# Reading a minibinder interface, mutation by mutation

The target is a bacterial thioesterase domain-containing protein.

Target sequence: MIRHIPSLEKLNSMNSNTLMETLSIKFTEVGTDFLKATMPVNASTHQPMGLLHGGASAALIESIGSLGSALCVDLEKEAIVGLEINANHIKGVKSGMVHAKGKLLHCGKSTHLWQVEIKNDLEELICIGRLTVMVIQKKSKH

Starting minibinder: GSGQINGSLAALFMSEPELVEIFENLLDNYRDAKEDGDEEEAAEKRDLIRRVVENQREAWAIAFPGSKKLAKLFTEFEAILQ

Folding the sequences together gives this model.
Amino acid sequence: MIRHIPSLEKLNSMNSNTLMETLSIKFTEVGTDFLKATMPVNASTHQPMGLLHGGASAALIESIGSLGSALCVDLEKEAIVGLEINANHIKGVKSGMVHAKGKLLHCGKSTHLWQVEIKNDLEELICIGRLTVMVIQKKSKH
Amino acid sequence: GSGQINGSLAALFMSEPELVEIFENLLDNYRDAKEDGDEEEAAEKRDLIRRVVENQREAWAIAFPGSKKLAKLFTEFEAILQ
Repeated sequence: MIRHIPSLEKLNSMNSNTLMETLSIKFTEVGTDFLKATMPVNASTHQPMGLLHGGASAALIESIGSLGSALCVDLEKEAIVGLEINANHIKGVKSGMVHAKGKLLHCGKSTHLWQVEIKNDLEELICIGRLTVMVIQKKSKH
Repeated sequence: GSGQINGSLAALFMSEPELVEIFENLLDNYRDAKEDGDEEEAAEKRDLIRRVVENQREAWAIAFPGSKKLAKLFTEFEAILQ
């Protein structure tokens, strides 16, 4: 479970100079077992034919699960890394916003499992994905 | 349209030194479990190593083709999986 829920301002300030800033990903809600975020559909997130790029959707899924898992662990003693992503792209989007909700389905000692649903402004499902996150114990530094 | 993406996007979010440290720690986690005789923990870490090799080796070879450290780590991972 997410151990401490930061303010949205603090959470979003961590996007500076990252891929998340480039894609304009913004976290909008954090709970003990979920995260919500938005991403615009524009030139920065389009594929060549003017539809939301599947890679941008996948990056949104990765961002939610990686950040969610980072909030579940003690980063002084543990590291997290995405192990595997699976995503199904269901519907194209040309403009507006996409709205993602990631839910923590499994919070194990060695792995976390996130399921992320991405919807358009009409609440239609456009993509569903799963991210498996690996949790690794860090060595003590002397 | 419709599509499916499988695999790992970790290469988009990690530098080579960060990845080397994580995989060195994973290797150490496995070896420590083996040394301690913790068969259940060792089996769990071996399964994680298998999933890393299956899902990430190609991506990391493409992302960091000159990394001798990653090449050595994946060789050690494959030896564990025999």

Every structure and every effect on binding described here is computed rather than measured.

## Helix 2 and the binder's strand

Trial 1. How does predicted affinity change with R51T, in the binder's helix 2?

Result: Predicted affinity falls sharply. Arg51 lies against target Leu83, which the short, branched threonine may fail to reach, although the variant yields no reliable complex to inspect. The starting design remains the parent, the best design so far.

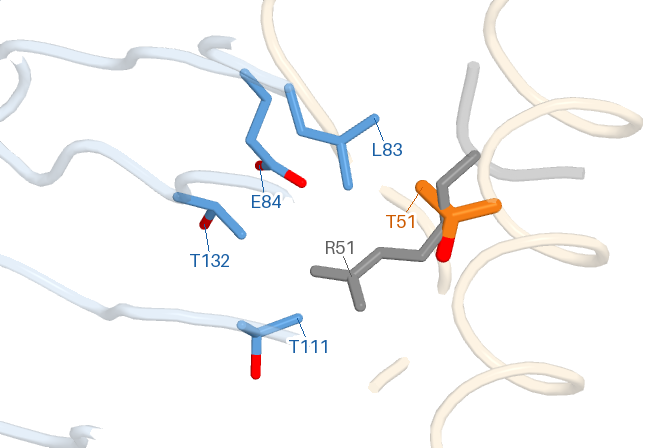
R51T near target Leu83, Glu84, Thr111 and Thr132, with the old side chain gray, the new one orange and target residues blue. These views use one predicted model apiece and draw its polar contacts as dashes; the description keeps to bonds found in a majority of the models.

Trial 2. If the parent acquires Q4H in its strand, which way does binding move?

Result: Probably nowhere; the prediction stays flat. Gln4 only grazes target Asn86 through His89, and histidine just brushes Ala87. Binder Ser8 gains contact with target Leu83, while binder Gly3 loses its backbone hydrogen bond to target His89. The parent stays.

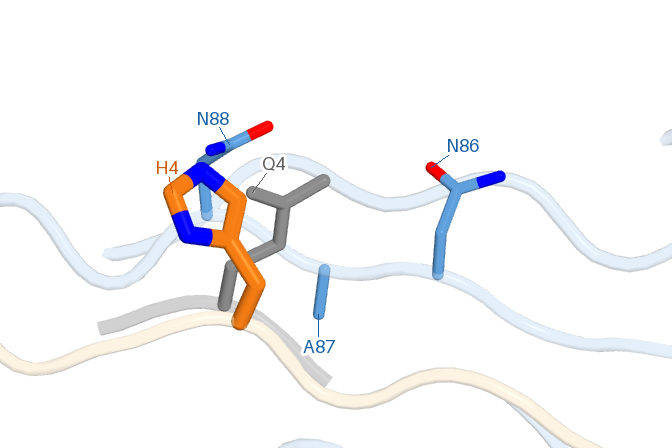
Q4H beside target Asn86, Ala87 and Asn88.

## Helix 1 and the N-terminal segment

Trial 3. Is N25W, in helix 1, enhancing, neutral or detrimental to affinity?

Result: Enhancing, by prediction. Asn25 hardly engages target Ile136 through Lys139. Tryptophan rests against target Ala79, Lys138 and Lys139 and hydrogen-bonds to the Lys139 backbone. Its broad ring probably suits the alanine methyl group and the lysines' hydrocarbon stems. N25W joins the parent.

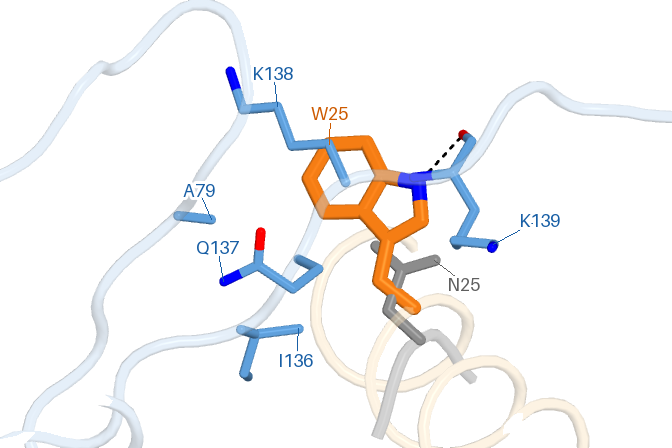
N25W with target Ala79 and Ile136 through Lys139.

Trial 4. Before ordering the loop variant A10K, should you expect better or worse binding than the parent's?

Result: Worse; predicted binding drops. Both alanine and lysine merely skim target Glu62, and no salt bridge forms. Binder Gly3 and Ile5 lose their backbone bonds to target His89 and Ala87, and binder Leu9 leaves target Ile85. The longer side chain may disturb the strand pairing, and Ala10 stays.

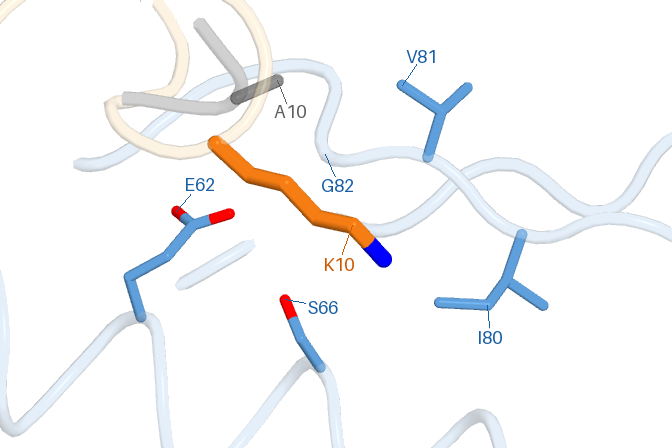
A10K with target Glu62, Ser66, Ile80, Val81 and Gly82.

Trial 5. What does G1H, at the binder's N-terminus, do to predicted affinity?

Result: Predicted affinity holds steady. Either residue makes only glancing contact with target His89, so the added ring seems to find little to grip. The parent keeps Gly1.

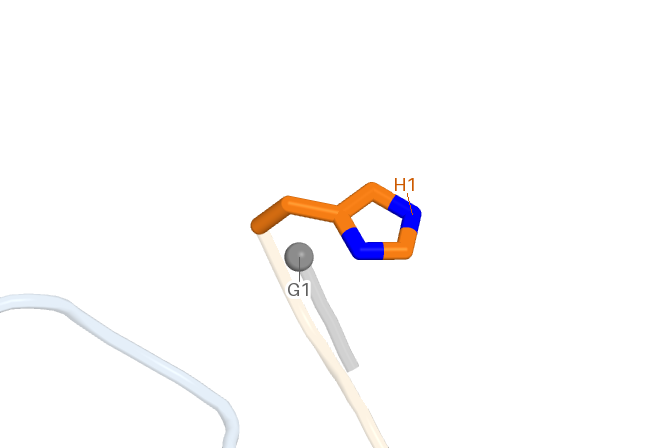
G1H, with no target residue close enough to draw.

Trial 6. Suppose the parent's strand takes on Q4S: where does binding go?

Result: It is expected to stay level. Serine, like glutamine, only brushes the target strand, and a new hydrogen bond from binder Lys45 to the target's Val135 backbone brings no clear benefit. Together with Q4H, this suggests the side chain here matters little. Gln4 stays.

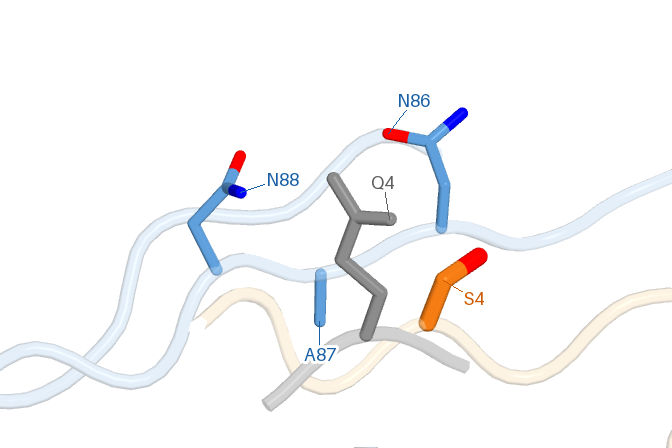
Q4S beside target Asn86, Ala87 and Asn88.

## Helix 1 and the loop before it

Trial 7. How would you classify N29Q, in helix 1: enhancing, neutral or detrimental?

Result: Strongly detrimental to predicted affinity. Asn29 sits against target Gln137 and hydrogen-bonds to its backbone. Glutamine carries the same amide one carbon farther out, which may spoil the fit, but the variant cannot be placed on the target with confidence. Asn29 stays.

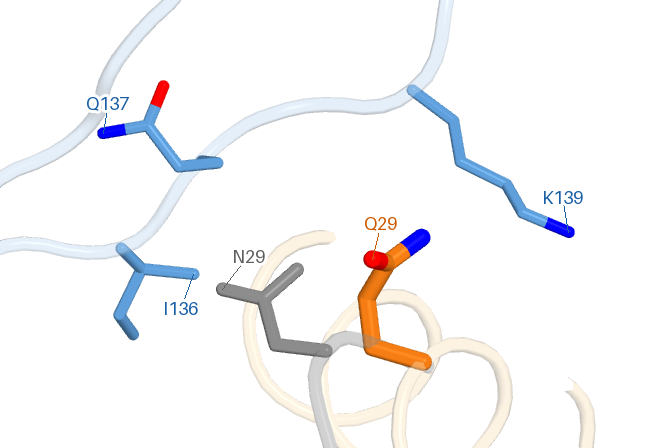
N29Q with target Ile136, Gln137 and Lys139.

Trial 8. Would a W25K variant bind better or worse than the parent?

Result: Much worse, as modelled. Lysine keeps contact with target Lys138 but gives up tryptophan's hold on Ala79 and Lys139. Binder Asp28 and Asp32 also lose target Lys139, and new contacts from binder Asp32 and Asp36 to target Lys141 do not compensate. A flexible, positive side chain probably replaces the ring poorly among lysines. Trp25 stays.

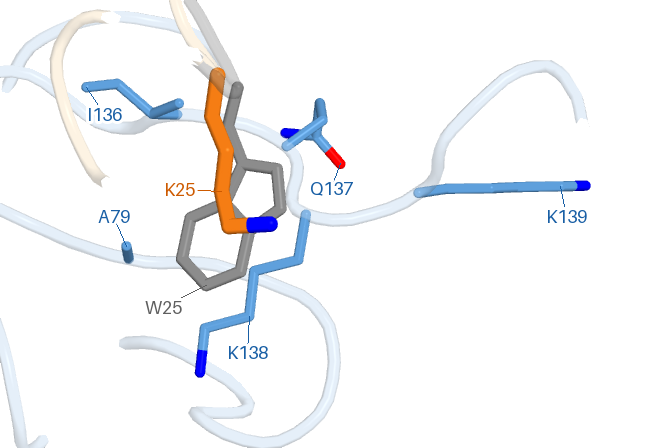
W25K with target Ala79 and Ile136 through Lys139.

Trial 9. How does predicted affinity respond to I22A, in helix 1?

Result: Predicted affinity rises. Ile22 presses on target Ala79 and Val81, whereas alanine only skims Val81 and Ile136. Meanwhile binder Phe13 gains contact with target Ser63. Less bulk may let the neighboring surfaces settle together, even at the cost of direct contact. I22A is carried forward.

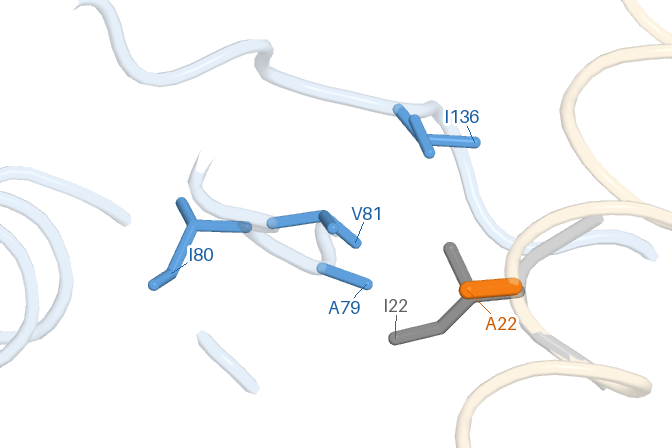
I22A with target Ala79, Ile80, Val81 and Ile136.

Trial 10. If this parent acquires N29H, in which direction does binding move?

Result: Steeply downward, according to the prediction. No dependable bound arrangement emerges. Histidine can form hydrogen bonds, but its ring may be too large for the spot where asparagine meets the backbone of target Gln137. The mutation is dropped.

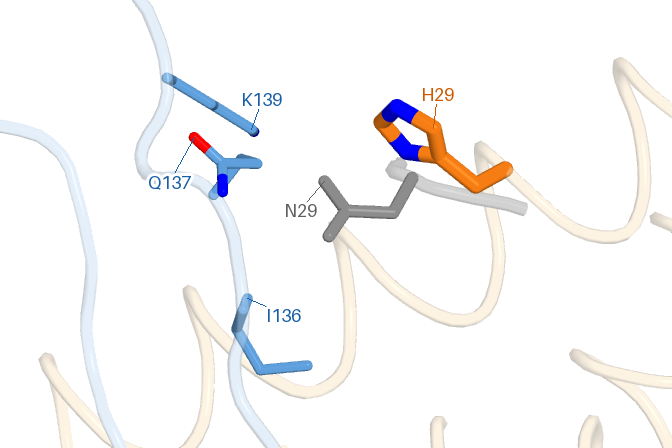
N29H with target Ile136, Gln137 and Lys139.

Trial 11. Does M14G, in the loop before helix 1, count as enhancing, neutral or detrimental?

Result: Highly detrimental to computed affinity. Met14 covers target Val81. Glycine removes that hydrophobic side chain and may loosen the loop, though the variant's placement is too uncertain to confirm this. Met14 stays.

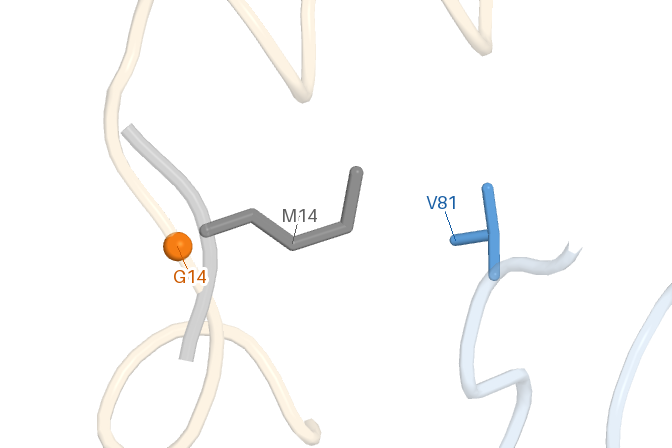
M14G beside target Val81.

Trial 12. You are considering an order for L19A, in the binder's helix 1. Does it bind better or worse than the parent?

Result: Better; predicted binding improves. Binder Leu19 scarcely reaches target Val81, and alanine makes no lasting target contact. Binder Asn55 also stops resting against target Glu84, so the contacts do not explain the gain. L19A enters the parent.

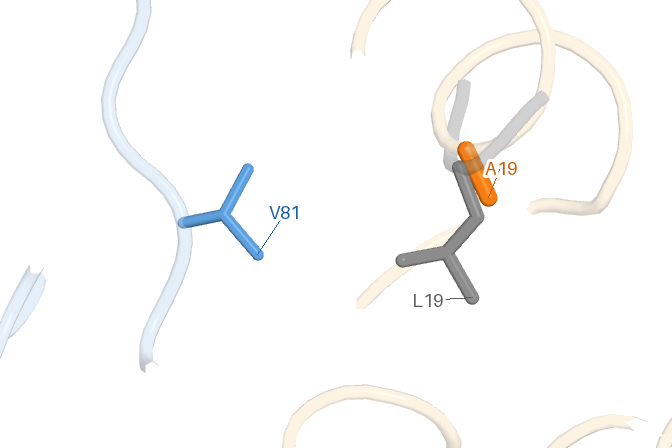
L19A near target Val81.

## Along the target's strands

Trial 13. What change in predicted affinity follows I5V, in the binder's strand?

Result: Predicted affinity is about the same. Both residues pair with target Ala87 through the backbone and lean on target His89. Valine is also beta-branched and well suited to strands, which probably lets it do the same job. The parent keeps Ile5.

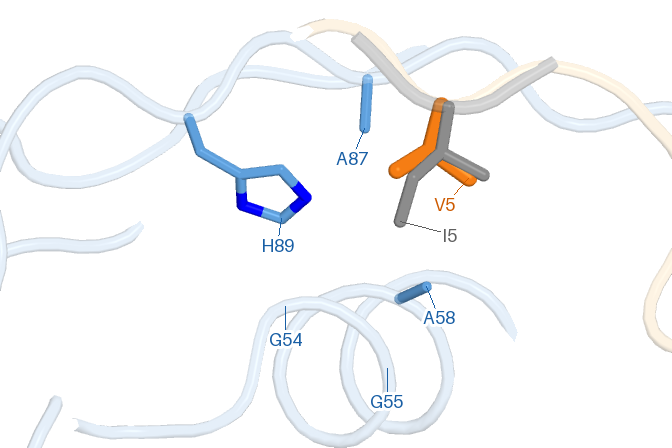
I5V with target Gly54, Gly55, Ala58, Ala87 and His89.

Trial 14. Were the parent to gain A61L in helix 2, which way would binding shift?

Result: Most likely neither way; modelled binding is flat. Neither alanine nor leucine keeps in touch with the target, so the extra hydrophobic surface apparently goes unused. Ala61 stays.

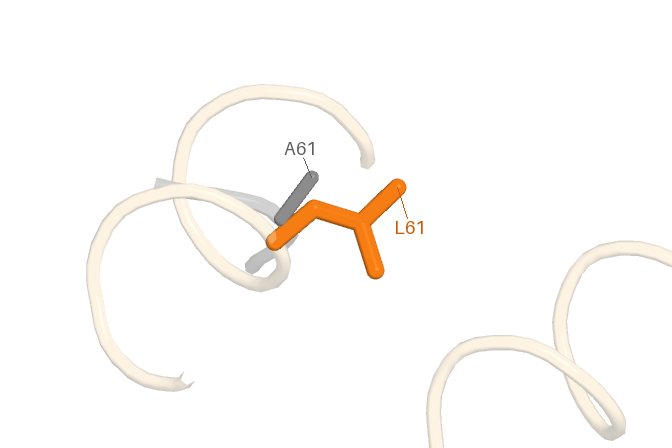
A61L, with no target residue near enough to show.

Trial 15. Is the effect of V52A, in helix 2, enhancing, neutral or detrimental?

Result: Detrimental to predicted affinity. Val52 nestles against target Met134, while alanine only grazes Met134 and Leu83. Binder Phe23 picks up contact with target Met134, but this apparently cannot replace valine's hydrophobic fit. Val52 stays.

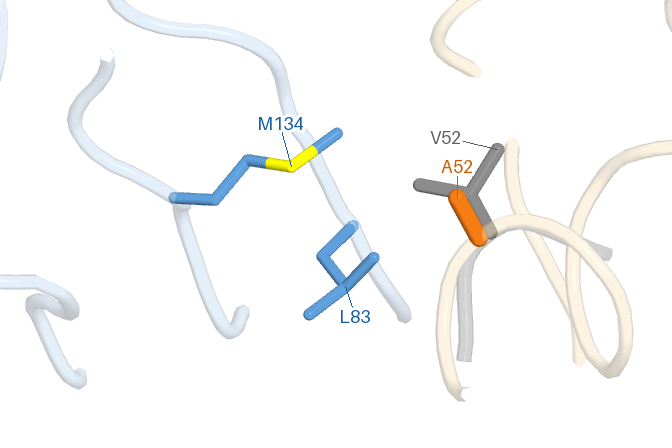
V52A with target Leu83 and Met134.

Trial 16. If you order N29Q on a parent that now includes I22A and L19A, should it bind better or worse?

Result: Far worse; predicted binding drops. Glutamine keeps the hydrogen bond to target Gln137's backbone but loses asparagine's close packing there. Target Lys139 loses its hydrogen bond with binder Trp25 and its salt bridge with binder Asp32, and binder Glu44 no longer rests against target Ser110. As with histidine, a larger side chain probably fits poorly, here unsettling other contacts. Asn29 stays.

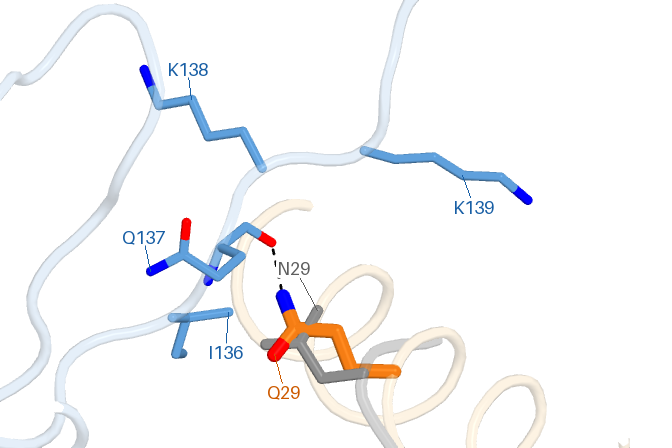
N29Q with target Ile136, Gln137, Lys138 and Lys139.

## What this target wants from a binder

The best design carries L19A, I22A and N25W, and is predicted to bind far better than the start, with a confidently modelled interface.

Final sequence: GSGQINGSLAALFMSEPEAVEAFEWLLDNYRDAKEDGDEEEAAEKRDLIRRVVENQREAWAIAFPGSKKLAKLFTEFEAILQ

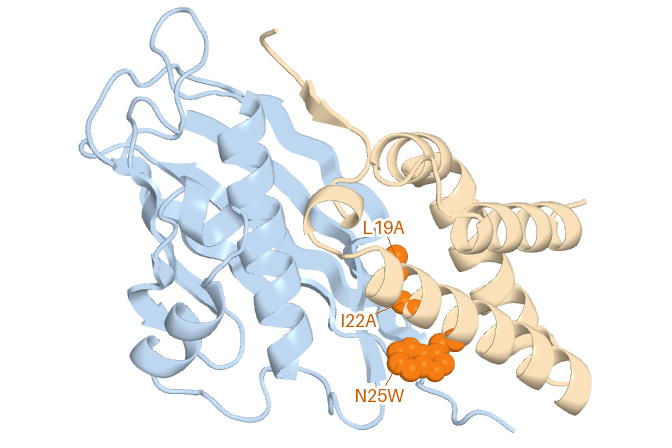
The whole final complex, with the target pale blue, the binder pale orange and side chains that differ from the start as orange spheres.

The predictions favor backbone pairing of binder Gly3, Ile5 and Gly7 with target His89, Ala87 and Ile85, with valine an acceptable substitute at position 5. The binder's following loop supplies hydrophobic side chains: Leu9 and Phe13 against the target helix bearing Glu62, and Met14 on target Val81.

In helix 1, they favor a large aromatic ring at 25, asparagine at 29 and small alanines at 19 and 22. Binder Asp28 and Asp32 meet target Lys139, while hydrophobic binder Leu26, Leu48 and Val52 surround target Met134.

In helix 2, long, positive Arg51 lies on target Leu83 and forms a salt bridge with target Glu84. Binder Glu44, Asn55 and Gln56, untested by mutation, hydrogen-bond to target Ser110, Glu84 and the Gly82–Leu83 backbone, respectively.

The predictions argue against shrinking binder Met14, Arg51 or Val52, enlarging Asn29, or placing lysine at 10 or 25. The mutations tried at positions 1, 4 and 61 make little predicted difference.